# Shaping a nanobody against an archaeal dehydrogenase subunit

Our target is the medium chain of glyceraldehyde dehydrogenase, CutB, from Sulfolobus acidocaldarius: MYPPEFSYVRAESLQEALKFLEGNDNTRPLAGGQSLIPMLKLRVLSPDYILDINRLNELNYVKTSLNGVSIGALTRYHDILSNDIVKSKVPLMHHATRTIGDMQVRNMGTIGGAISNADPASDMPVVLTALNATIILSSASGSRSVKALDFFKGPFTTDTNKGELVTQIEVPVLDGYKTVYKKVVRRAGDYALASVALAIKLKGNEIEDIKLAYGGVHDKPFRAMEVEKNVIGKKLNDDLVKDIASKVSSQINPPSDHRGSSWYRREVVKVLTMKAFKEVA

Our starting binder is a nanobody of 120 residues: QVQLVESGGGVVQPGRSLRLSCAASGFTFSDYYMGWYRQAPGKQRELVAYIYGSSGSTYYADSVKGRFTISRDNSKNTMYLQMNSLKPEDTAVYYCARGDWSEFDYFDYWGQGTQVTVSS

Folding the sequences together gives this model.
Amino acid sequence: MYPPEFSYVRAESLQEALKFLEGNDNTRPLAGGQSLIPMLKLRVLSPDYILDINRLNELNYVKTSLNGVSIGALTRYHDILSNDIVKSKVPLMHHATRTIGDMQVRNMGTIGGAISNADPASDMPVVLTALNATIILSSASGSRSVKALDFFKGPFTTDTNKGELVTQIEVPVLDGYKTVYKKVVRRAGDYALASVALAIKLKGNEIEDIKLAYGGVHDKPFRAMEVEKNVIGKKLNDDLVKDIASKVSSQINPPSDHRGSSWYRREVVKVLTMKAFKEVA
Amino acid sequence: QVQLVESGGGVVQPGRSLRLSCAASGFTFSDYYMGWYRQAPGKQRELVAYIYGSSGSTYYADSVKGRFTISRDNSKNTMYLQMNSLKPEDTAVYYCARGDWSEFDYFDYWGQGTQVTVSS
């Protein structure tokens, strides 16, 4: 297989990057040490340009905001993992980041790169879907906001329009929630066979609010919204968790591949669900 | 045994349409995403489109977006590629492929291919 022919361009500012994207069709942004364009996308897409945005330090930050935590799209995984604001205010994201690859992957990968790639088995899209985070898309003509529930459209497919770049993620702070992220992998460093992100707020043993999302088991991150609504106000117990696990397992659309069958992934989801609830109970 | 058999190729004039079919056997078809690749003479194989199992999510290469439509009929274990407004640059051997994510390829089984030639 021959590599695609493309021109490499480096942007020195966000304004340069956005003007380049506006003026040059068929351009793919490169963020982090991991390509935003995995081998499949390079074989599917024959970009004329790879636009390296790694020098846009203005997109590398974590700070508090009125509505939560603002994270620049070029913030690296290792910076997210070590960040005190994320650790204290968004522990779900902190825990998920600990599960991502080895140190080399964490040092080179970015949150913006991960969500722009939108691999169905990726960890960060699941977290953002559970939290229904706000994703900021910037273009030369302005910016817009998209909720995570509307951003991920299918395998490797997002709500990004021509000329747009993910520049910021806004994550809500979930005071009073217990959170857990769990996944099953075939071998360390692999993408998940299945993963679960749970955030739950309890009043006594009664469910006051719940956010429940799954990865690797649908064409995009699956938010179990019907299950969430149906359990508000109920007492958390083993029978309810078993019903939740069964209901979610029936609602997902897991693939079969060399890592595991569709049937196996449904069974893994049941077990992961029960383990996640046990940890927060 | 996994088998993928393409059909529907041929010679057509620019601006015309063709519909390719891929008959699949030897696996639970609805569990797998499926794709169409093409290879023009002297060029590398490129992915044209793919379709996810029961959800029906689709992807199209930019060169065919708006002109080609991928679909599947899980009851007949068949995938289709409707190719409208054909151009000479669409001339290629078209391959059906079964999806499997790996570090080297996202597809693990391939058909023998069907020739599409767009010329006057």
């Amino acid at each position: 297989m021959y590599p695609p022919e493309f021109s490499y361009v480096r942007a020195e500012s966000l304004q340069e990057a956005l003007k380049f994207l506006e003026g040059n069709d068929n351009t793919r942004p490169l963020a982090g040490g991991q390509s935003l364009i995995p081998m499949l996308k390079l074989r599917v897409l024959s970009p004329d340009y790879i636009l390296d945005i790694n020098r846009l330090n203005e997109l590398n930050y974590v700070k508090t905001s009125l509505n939560g935590v603002s994270i620049g799209a070029l913030t690296r995984y290792h910076d997210i993992l070590s960040n005190d604001i994320v650790k204290s205010k968004v522990p779900l994201m902190h825990h998920a980041t600990r599960t991502i690859g080895d140190m080399q992957v964490r040092n080179m990968g970015t949150i913006g790169g991960a969500i722009s790639n939108a691999d169905p088995a990726s960890d960060m899209p699941v977290v953002l879907t559970a939290l229904n985070a706000t994703i900021i898309l910037s273009s030369a003509s302005g910016s817009r906001s998209v909720k995570a529930l509307d951003f991920f459209k299918g395998p490797f497919t997002t709500d990004t329009n021509k000329g747009e770049l993910v520049t910021q993620i806004e994550v809500p702070v979930l005071d009073g929630y217990k959170t857990v992220y769990k996944k099953v992998v075939r071998r360390a460093g692999d993408y998940a066979l299945a993963s679960v992100a749970l955030a739950i707020k309890l009043k006594g043993n009664e469910i006051e609010d719940i956010k429940l999302a799954y990865g690797g088991v649908h064409d995009k991150p699956f938010r179990a919204m019907e299950v969430e609504k149906n359990v508000i106000g109920k007492k958390l117990n083993d029978d309810l968790v078993k019903d939740i696990a069964s209901k979610v397992s029936s609602q997902i659309n897991p693939p079969s591949d060399h890592r595991g069958s569709s049937w196996y992934r449904r069974e893994v989801v049941k077990v992961l669900t029960m383990k996640a609830f046990k940890e927060v109970a | 045994q996994v088998q993928l058999v393409e059909s529907g190729g041929g010679v057509v004039q620019p601006g015309r349409s063709l519909r390719l079919s891929c008959a699949a056997s030897g696996f639970t078809f609805s569990d797998y995403y499926m794709g169409w690749y093409r290879q023009a003479p002297g060029k590398q194989r490129e992915l044209v489109a793919y379709i996810y199992g029961s959800s029906g999510s689709t992807y199209y290469a930019d060169s065919v977006k708006g002109r080609f439509t991928i679909s599947r009929d899980n009851s007949k274990n068949t995938m289709y590629l409707q190719m409208n407004s054909l151009k000479p640059e669409d001339t290629a051997v078209y391959y059906c492929a079964r999806g499997d994510w790996s570090e080297f390829d996202y597809f693990d089984y391939w058909g023998q291919g069907t020739q599409v030639t767009v010329s006057s």

The site to keep in mind is mostly loops. One target loop carries Pro155 and Phe156, another His218 and Asp219, and a third runs from Asn253 to Arg259. Helices contribute Leu40, Val44, Leu45, Ser262 and Arg266. Numbering is sequential along each chain, with no antibody scheme.

Every structure here, and every verdict on binding, is computed rather than measured. Each variant is built from and compared with the best so far, which I call the working design.

## The binder's three loops

We begin with Y32E in CDR1 and W101L in CDR3, and this variant is predicted to bind the target worse. Two aromatic rings give way to an acid and a smaller hydrophobe. Neither it nor the starting design has a reliable placement, so contacts cannot tell us why.

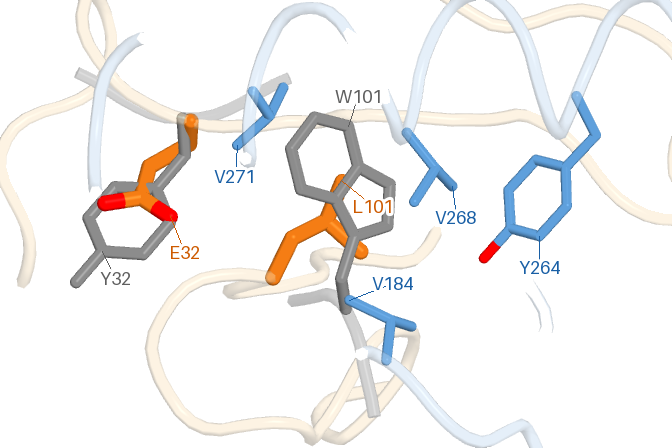
W101L and Y32E, with the old binder laid onto the new pose, old side chains in gray, new ones in orange, and target Val184, Tyr264, Val268 and Val271 in blue. The close-ups each come from a single predicted structure, whose polar contacts are dashed; the text counts only contacts that most of the models share.

Following Y50V, Y52K and Y106F, the modelled complex is less stable. CDR2 loses two rings and CDR3 a hydroxyl, but again we have no dependable pose to interpret. We keep the starting design.

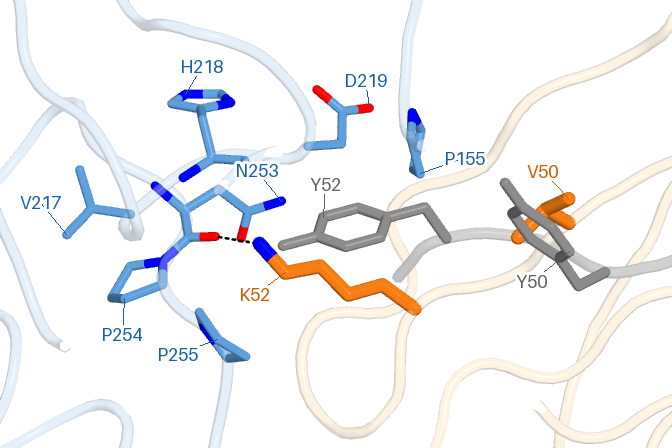
Y52K and Y50V, with target Pro155, His218, Asp219 and Asn253.

The predicted effect of S30D, E103L and F104E is improved target engagement. The binder now has a credible pose, with its Leu103 against target His258, while its Asp30 and Glu104 make no lasting contact. Leucine plausibly suits that ring, though we cannot separate the three mutations. All enter the working design.

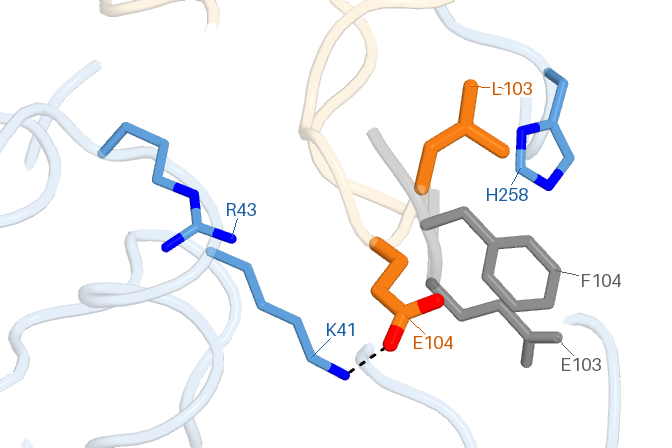
F104E and E103L, with target Lys41, Arg43 and His258.

## Around target Pro155 and Phe156

Together, D30S, Y50W, W101F and E104P strengthen predicted binding. Binder Trp101 lay against target Pro120 and Pro255; phenylalanine keeps Pro120 and trades Pro255 for Pro155 and Phe156, a nonpolar surface suited to a plain ring. Binder Trp50 still rests on target Pro155, without tyrosine's hydrogen bond to its backbone. Binder positions 30 and 104 remain without steady partners, and its Tyr59 leaves target Val44. We carry all four mutations forward as a group.

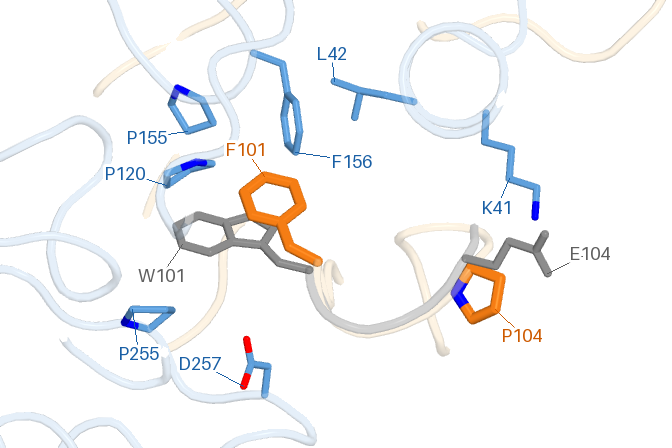
W101F and E104P, with target Lys41, Pro120, Pro155, Phe156 and Pro255.

The D31S, S54Q and F101Y variant is expected to bind far worse. It no longer settles convincingly on the target. Previously, binder Asp31 hydrogen-bonded to target Ser256 and touched Ser262, while binder Ser54 hydrogen-bonded to target Asn253. Disturbing those bonds could be responsible, as could adding a hydroxyl to the nonpolar surroundings of binder position 101.

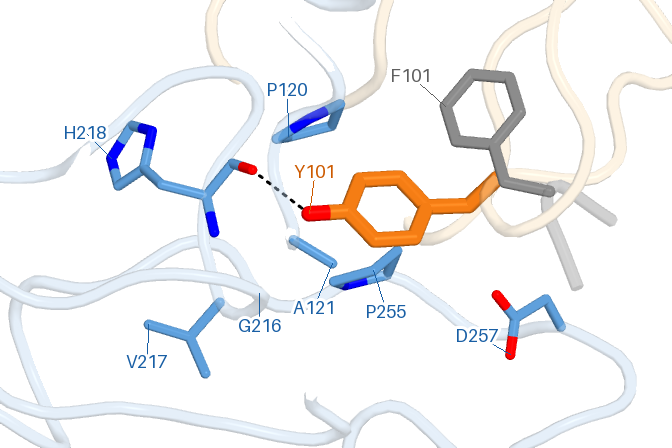
F101Y, with target Pro120, His218, Pro255 and Asp257.

After S54N and F101W, the modelled complex is slightly less stable. Binder Asn54 only grazes target Asn253, where serine made a hydrogen bond. Binder Trp101 exchanges target Phe156 for Pro255, and binder Asp31 gains packing against target Ser256. Either mutation might explain the small setback, and we keep neither.

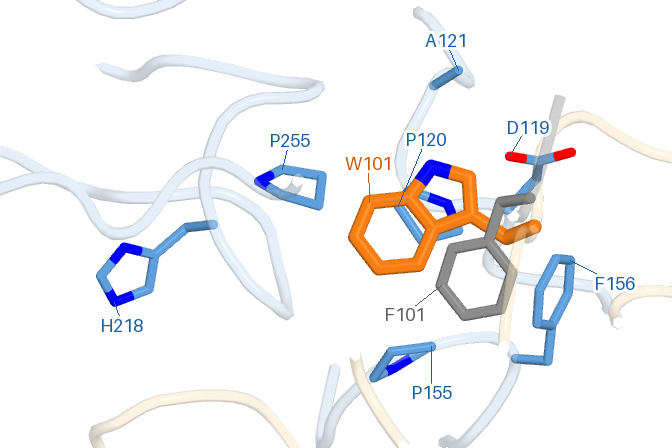
F101W, with target Pro120, Pro155, Phe156 and Pro255.

## From target Val44 to His258

With G53P, S54K and Y106W, computed engagement improves. Binder Tyr106 touched only target Phe156; the larger tryptophan also reaches Lys41 and Val44. The pose shifts, bringing binder Pro104 onto target Leu40 and taking binder Phe101 off target Pro120.

In CDR2, Pro53 has no steady partner in this model, and Lys54 packs against target Asn253 in place of serine's hydrogen bond, close to the like charge of target Arg266. The wider nonpolar contact is a tempting explanation, but no variant isolates it. All three mutations join the working design.

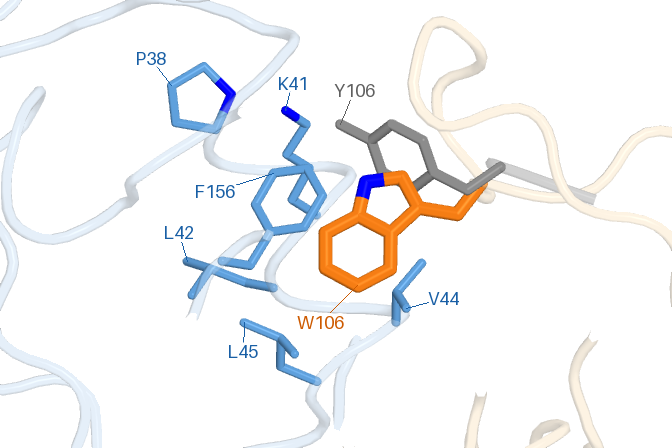
Y106W, with target Lys41, Val44, Leu45 and Phe156.

S55G with L103K leaves predicted binding essentially unchanged. Binder Lys103 lies against target His258 as leucine did, suggesting that an aliphatic stretch is enough there. Binder Gly55 loses serine's hydrogen bond to target Asp219, while the backbone of binder Ser57 gains one. New framework contacts with target Arg43 and Val44 may offset packing lost by binder Lys54 and Trp106. The working design stays.

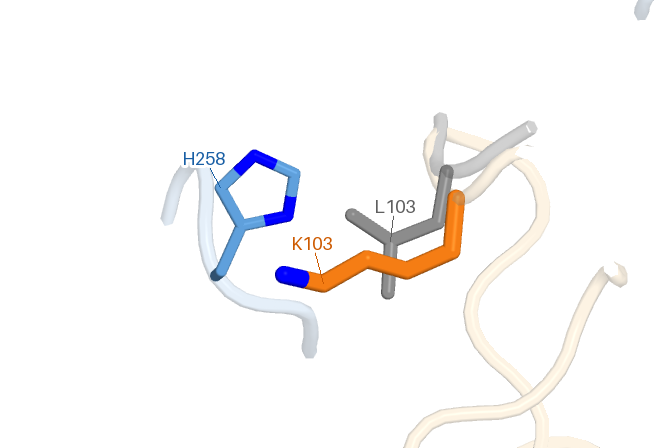
L103K, with target His258.

## Where CDR1 and CDR3 meet the target's prolines

The F101V variant is predicted to bind better. Here we can credit one mutation. Valine keeps the contact with target Phe156 but gives up Pro155, which binder Tyr33 now touches. My inference is that the smaller side chain makes room for that tyrosine, outweighing a hydrogen bond lost between binder Asp31 and target Ser256. Val101 goes forward.

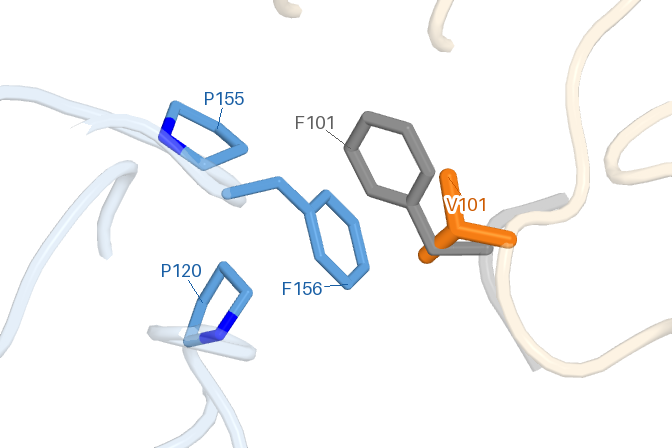
F101V, with target Pro120, Pro155 and Phe156.

Following Y33F and V101F, the modelled complex is about equally stable. Binder Phe101 reclaims target Pro155, and binder residue 33 loses both that proline and Pro255, which fits competition for space. Binder Tyr52 also loses a hydrogen bond to the backbone of target Asp219. New bonds from binder Asp31 and Gln44 to target Ser256 and Glu5, respectively, may compensate. We keep Tyr33 and Val101.

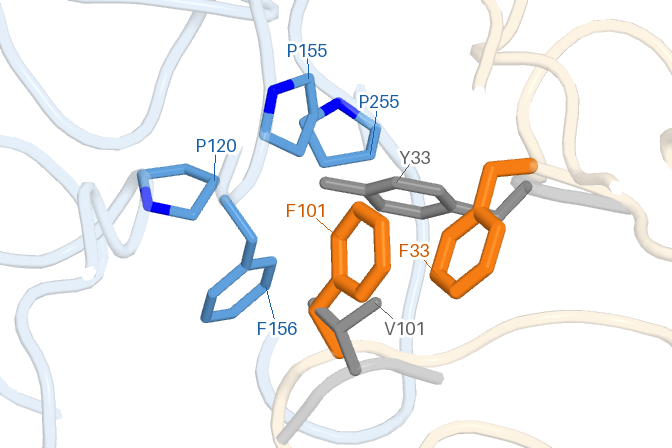
V101F and Y33F, with target Pro120, Pro155, Phe156 and Pro255.

For Y33S with D100H, predicted engagement is sharply reduced. No trustworthy pose remains. Serine removes the ring that lay on target Pro155 and Pro255. Histidine replaces binder Asp100, which hydrogen-bonded to both the backbone and side chain of target His258, despite sitting beside the negative Asp257. Either loss could be serious, and this variant cannot distinguish them.

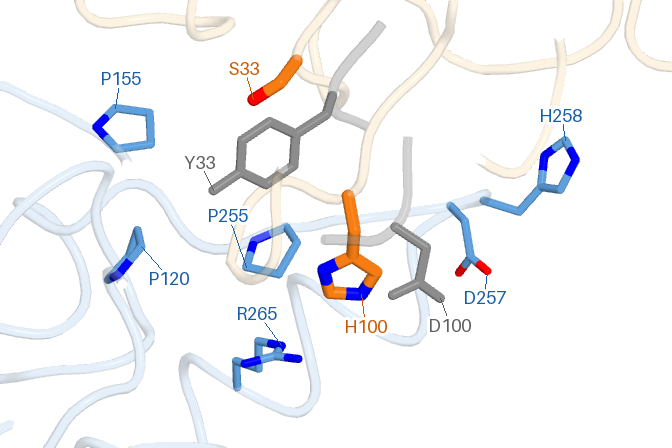
D100H and Y33S, with target Pro155, Pro255, Asp257 and His258.

## CDR2 beside target Asn253

Y33F, K54R and S55G leave computed binding about where it was. With valine at binder position 101, Phe33 retains both target prolines, so the tyrosine hydroxyl looks dispensable. Binder Arg54 adds hydrogen bonds to target Asn253, Ser262 and the Pro254 backbone. Binder position 55 has no steady contact either way, and binder Ser57 now holds target Asp219 only through a backbone hydrogen bond. We adopt none of these mutations.

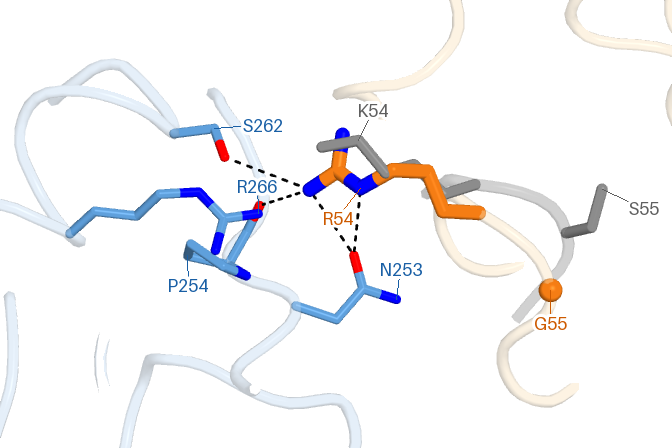
K54R and S55G, with target Asn253, Pro254, Ser262 and Arg266.

The variant with K54R alone is expected to bind about as well as the working design. Where lysine packed against target Asn253, arginine again bonds to Asn253, Ser262 and Pro254. Why no gain? Its charge remains near target Arg266, and binder Asp31 and Ser57 lose packing on target Ser262 and Asp219. The new bonds may also do little more than replace bonds to water. Lys54 stays.

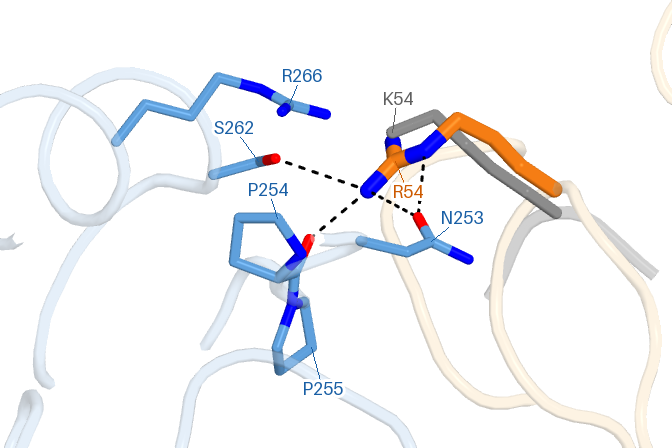
K54R, with target Asn253, Pro254, Pro255, Ser262 and Arg266.

After K54R, S55G and V101F, the complex has much the same predicted stability. Binder Arg54 makes those hydrogen bonds again, and Gly55 has no steady partner. Binder Phe101 takes target Pro155, while binder Tyr33 loses both prolines and binder Asp31 gains contact with target Ser256. Valine's advantage therefore seems to depend on the accompanying mutations. The working design is unchanged.

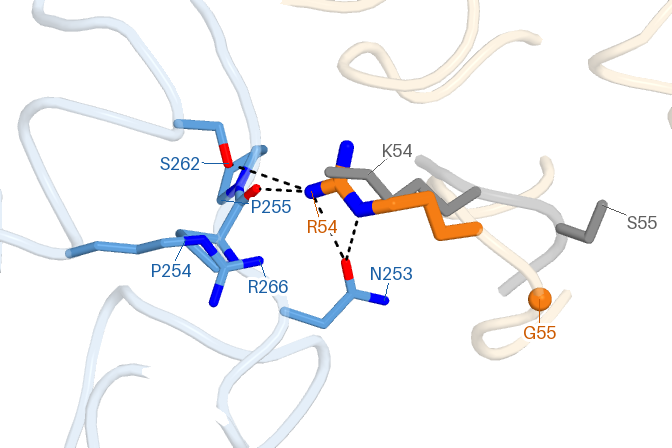
K54R and S55G, drawn with target Asn253, Pro254, Pro255, Ser262 and Arg266.

## The whole interface

The best design overall is the one produced by F101V: QVQLVESGGGVVQPGRSLRLSCAASGFTFSDYYMGWYRQAPGKQRELVAWIYPKSGSTYYADSVKGRFTISRDNSKNTMYLQMNSLKPEDTAVYYCARGDVSLPDWFDYWGQGTQVTVSS

Relative to the start, it carries Y50W, G53P, S54K, W101V, E103L, F104P and Y106W. It is predicted to bind far better, with moderate confidence in the modelled interface.

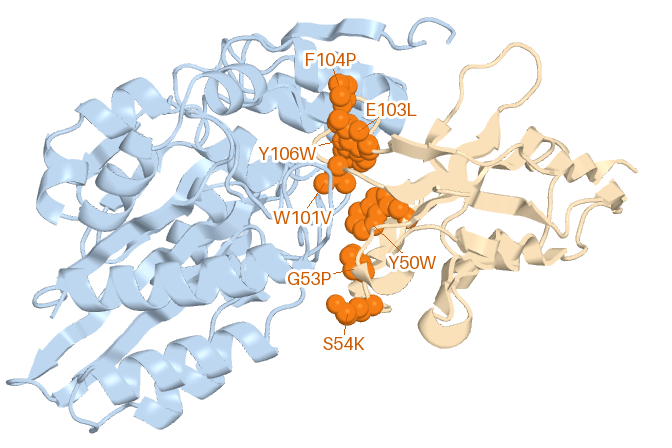
The final complex, with the target in pale blue, the binder in pale orange, and side chains that differ from the start as orange spheres.

So what does this target want? The predictions favor aromatic rings at binder positions 33, 50 and 52 around target Pro155, with Tyr52 also hydrogen-bonding to the target backbone at His218, Asp219 and Asn253. They favor a compact hydrophobe at binder position 101 against target Phe156, although phenylalanine ties in some combinations. The preferred model covers target Leu40, Val44 and Leu45 with binder Pro104 and a large ring at 106.

On the polar side, that model pairs binder Asp31 with target Ser256, and binder Ser57 with target Asp219. Target His258 takes hydrogen bonds from binder Asp100 and Ser102, plus aliphatic packing from position 103. At binder position 54, lysine and arginine fare alike, so extra hydrogen bonds alone promise little.

The predictions argue against stripping the rings from binder positions 50 and 52, though that evidence comes from a combined change with no reliable pose. Above all, they disfavor Y33S with D100H, and D31S with S54Q and F101Y, both of which alter hydrogen-bonding and nonpolar contacts at once.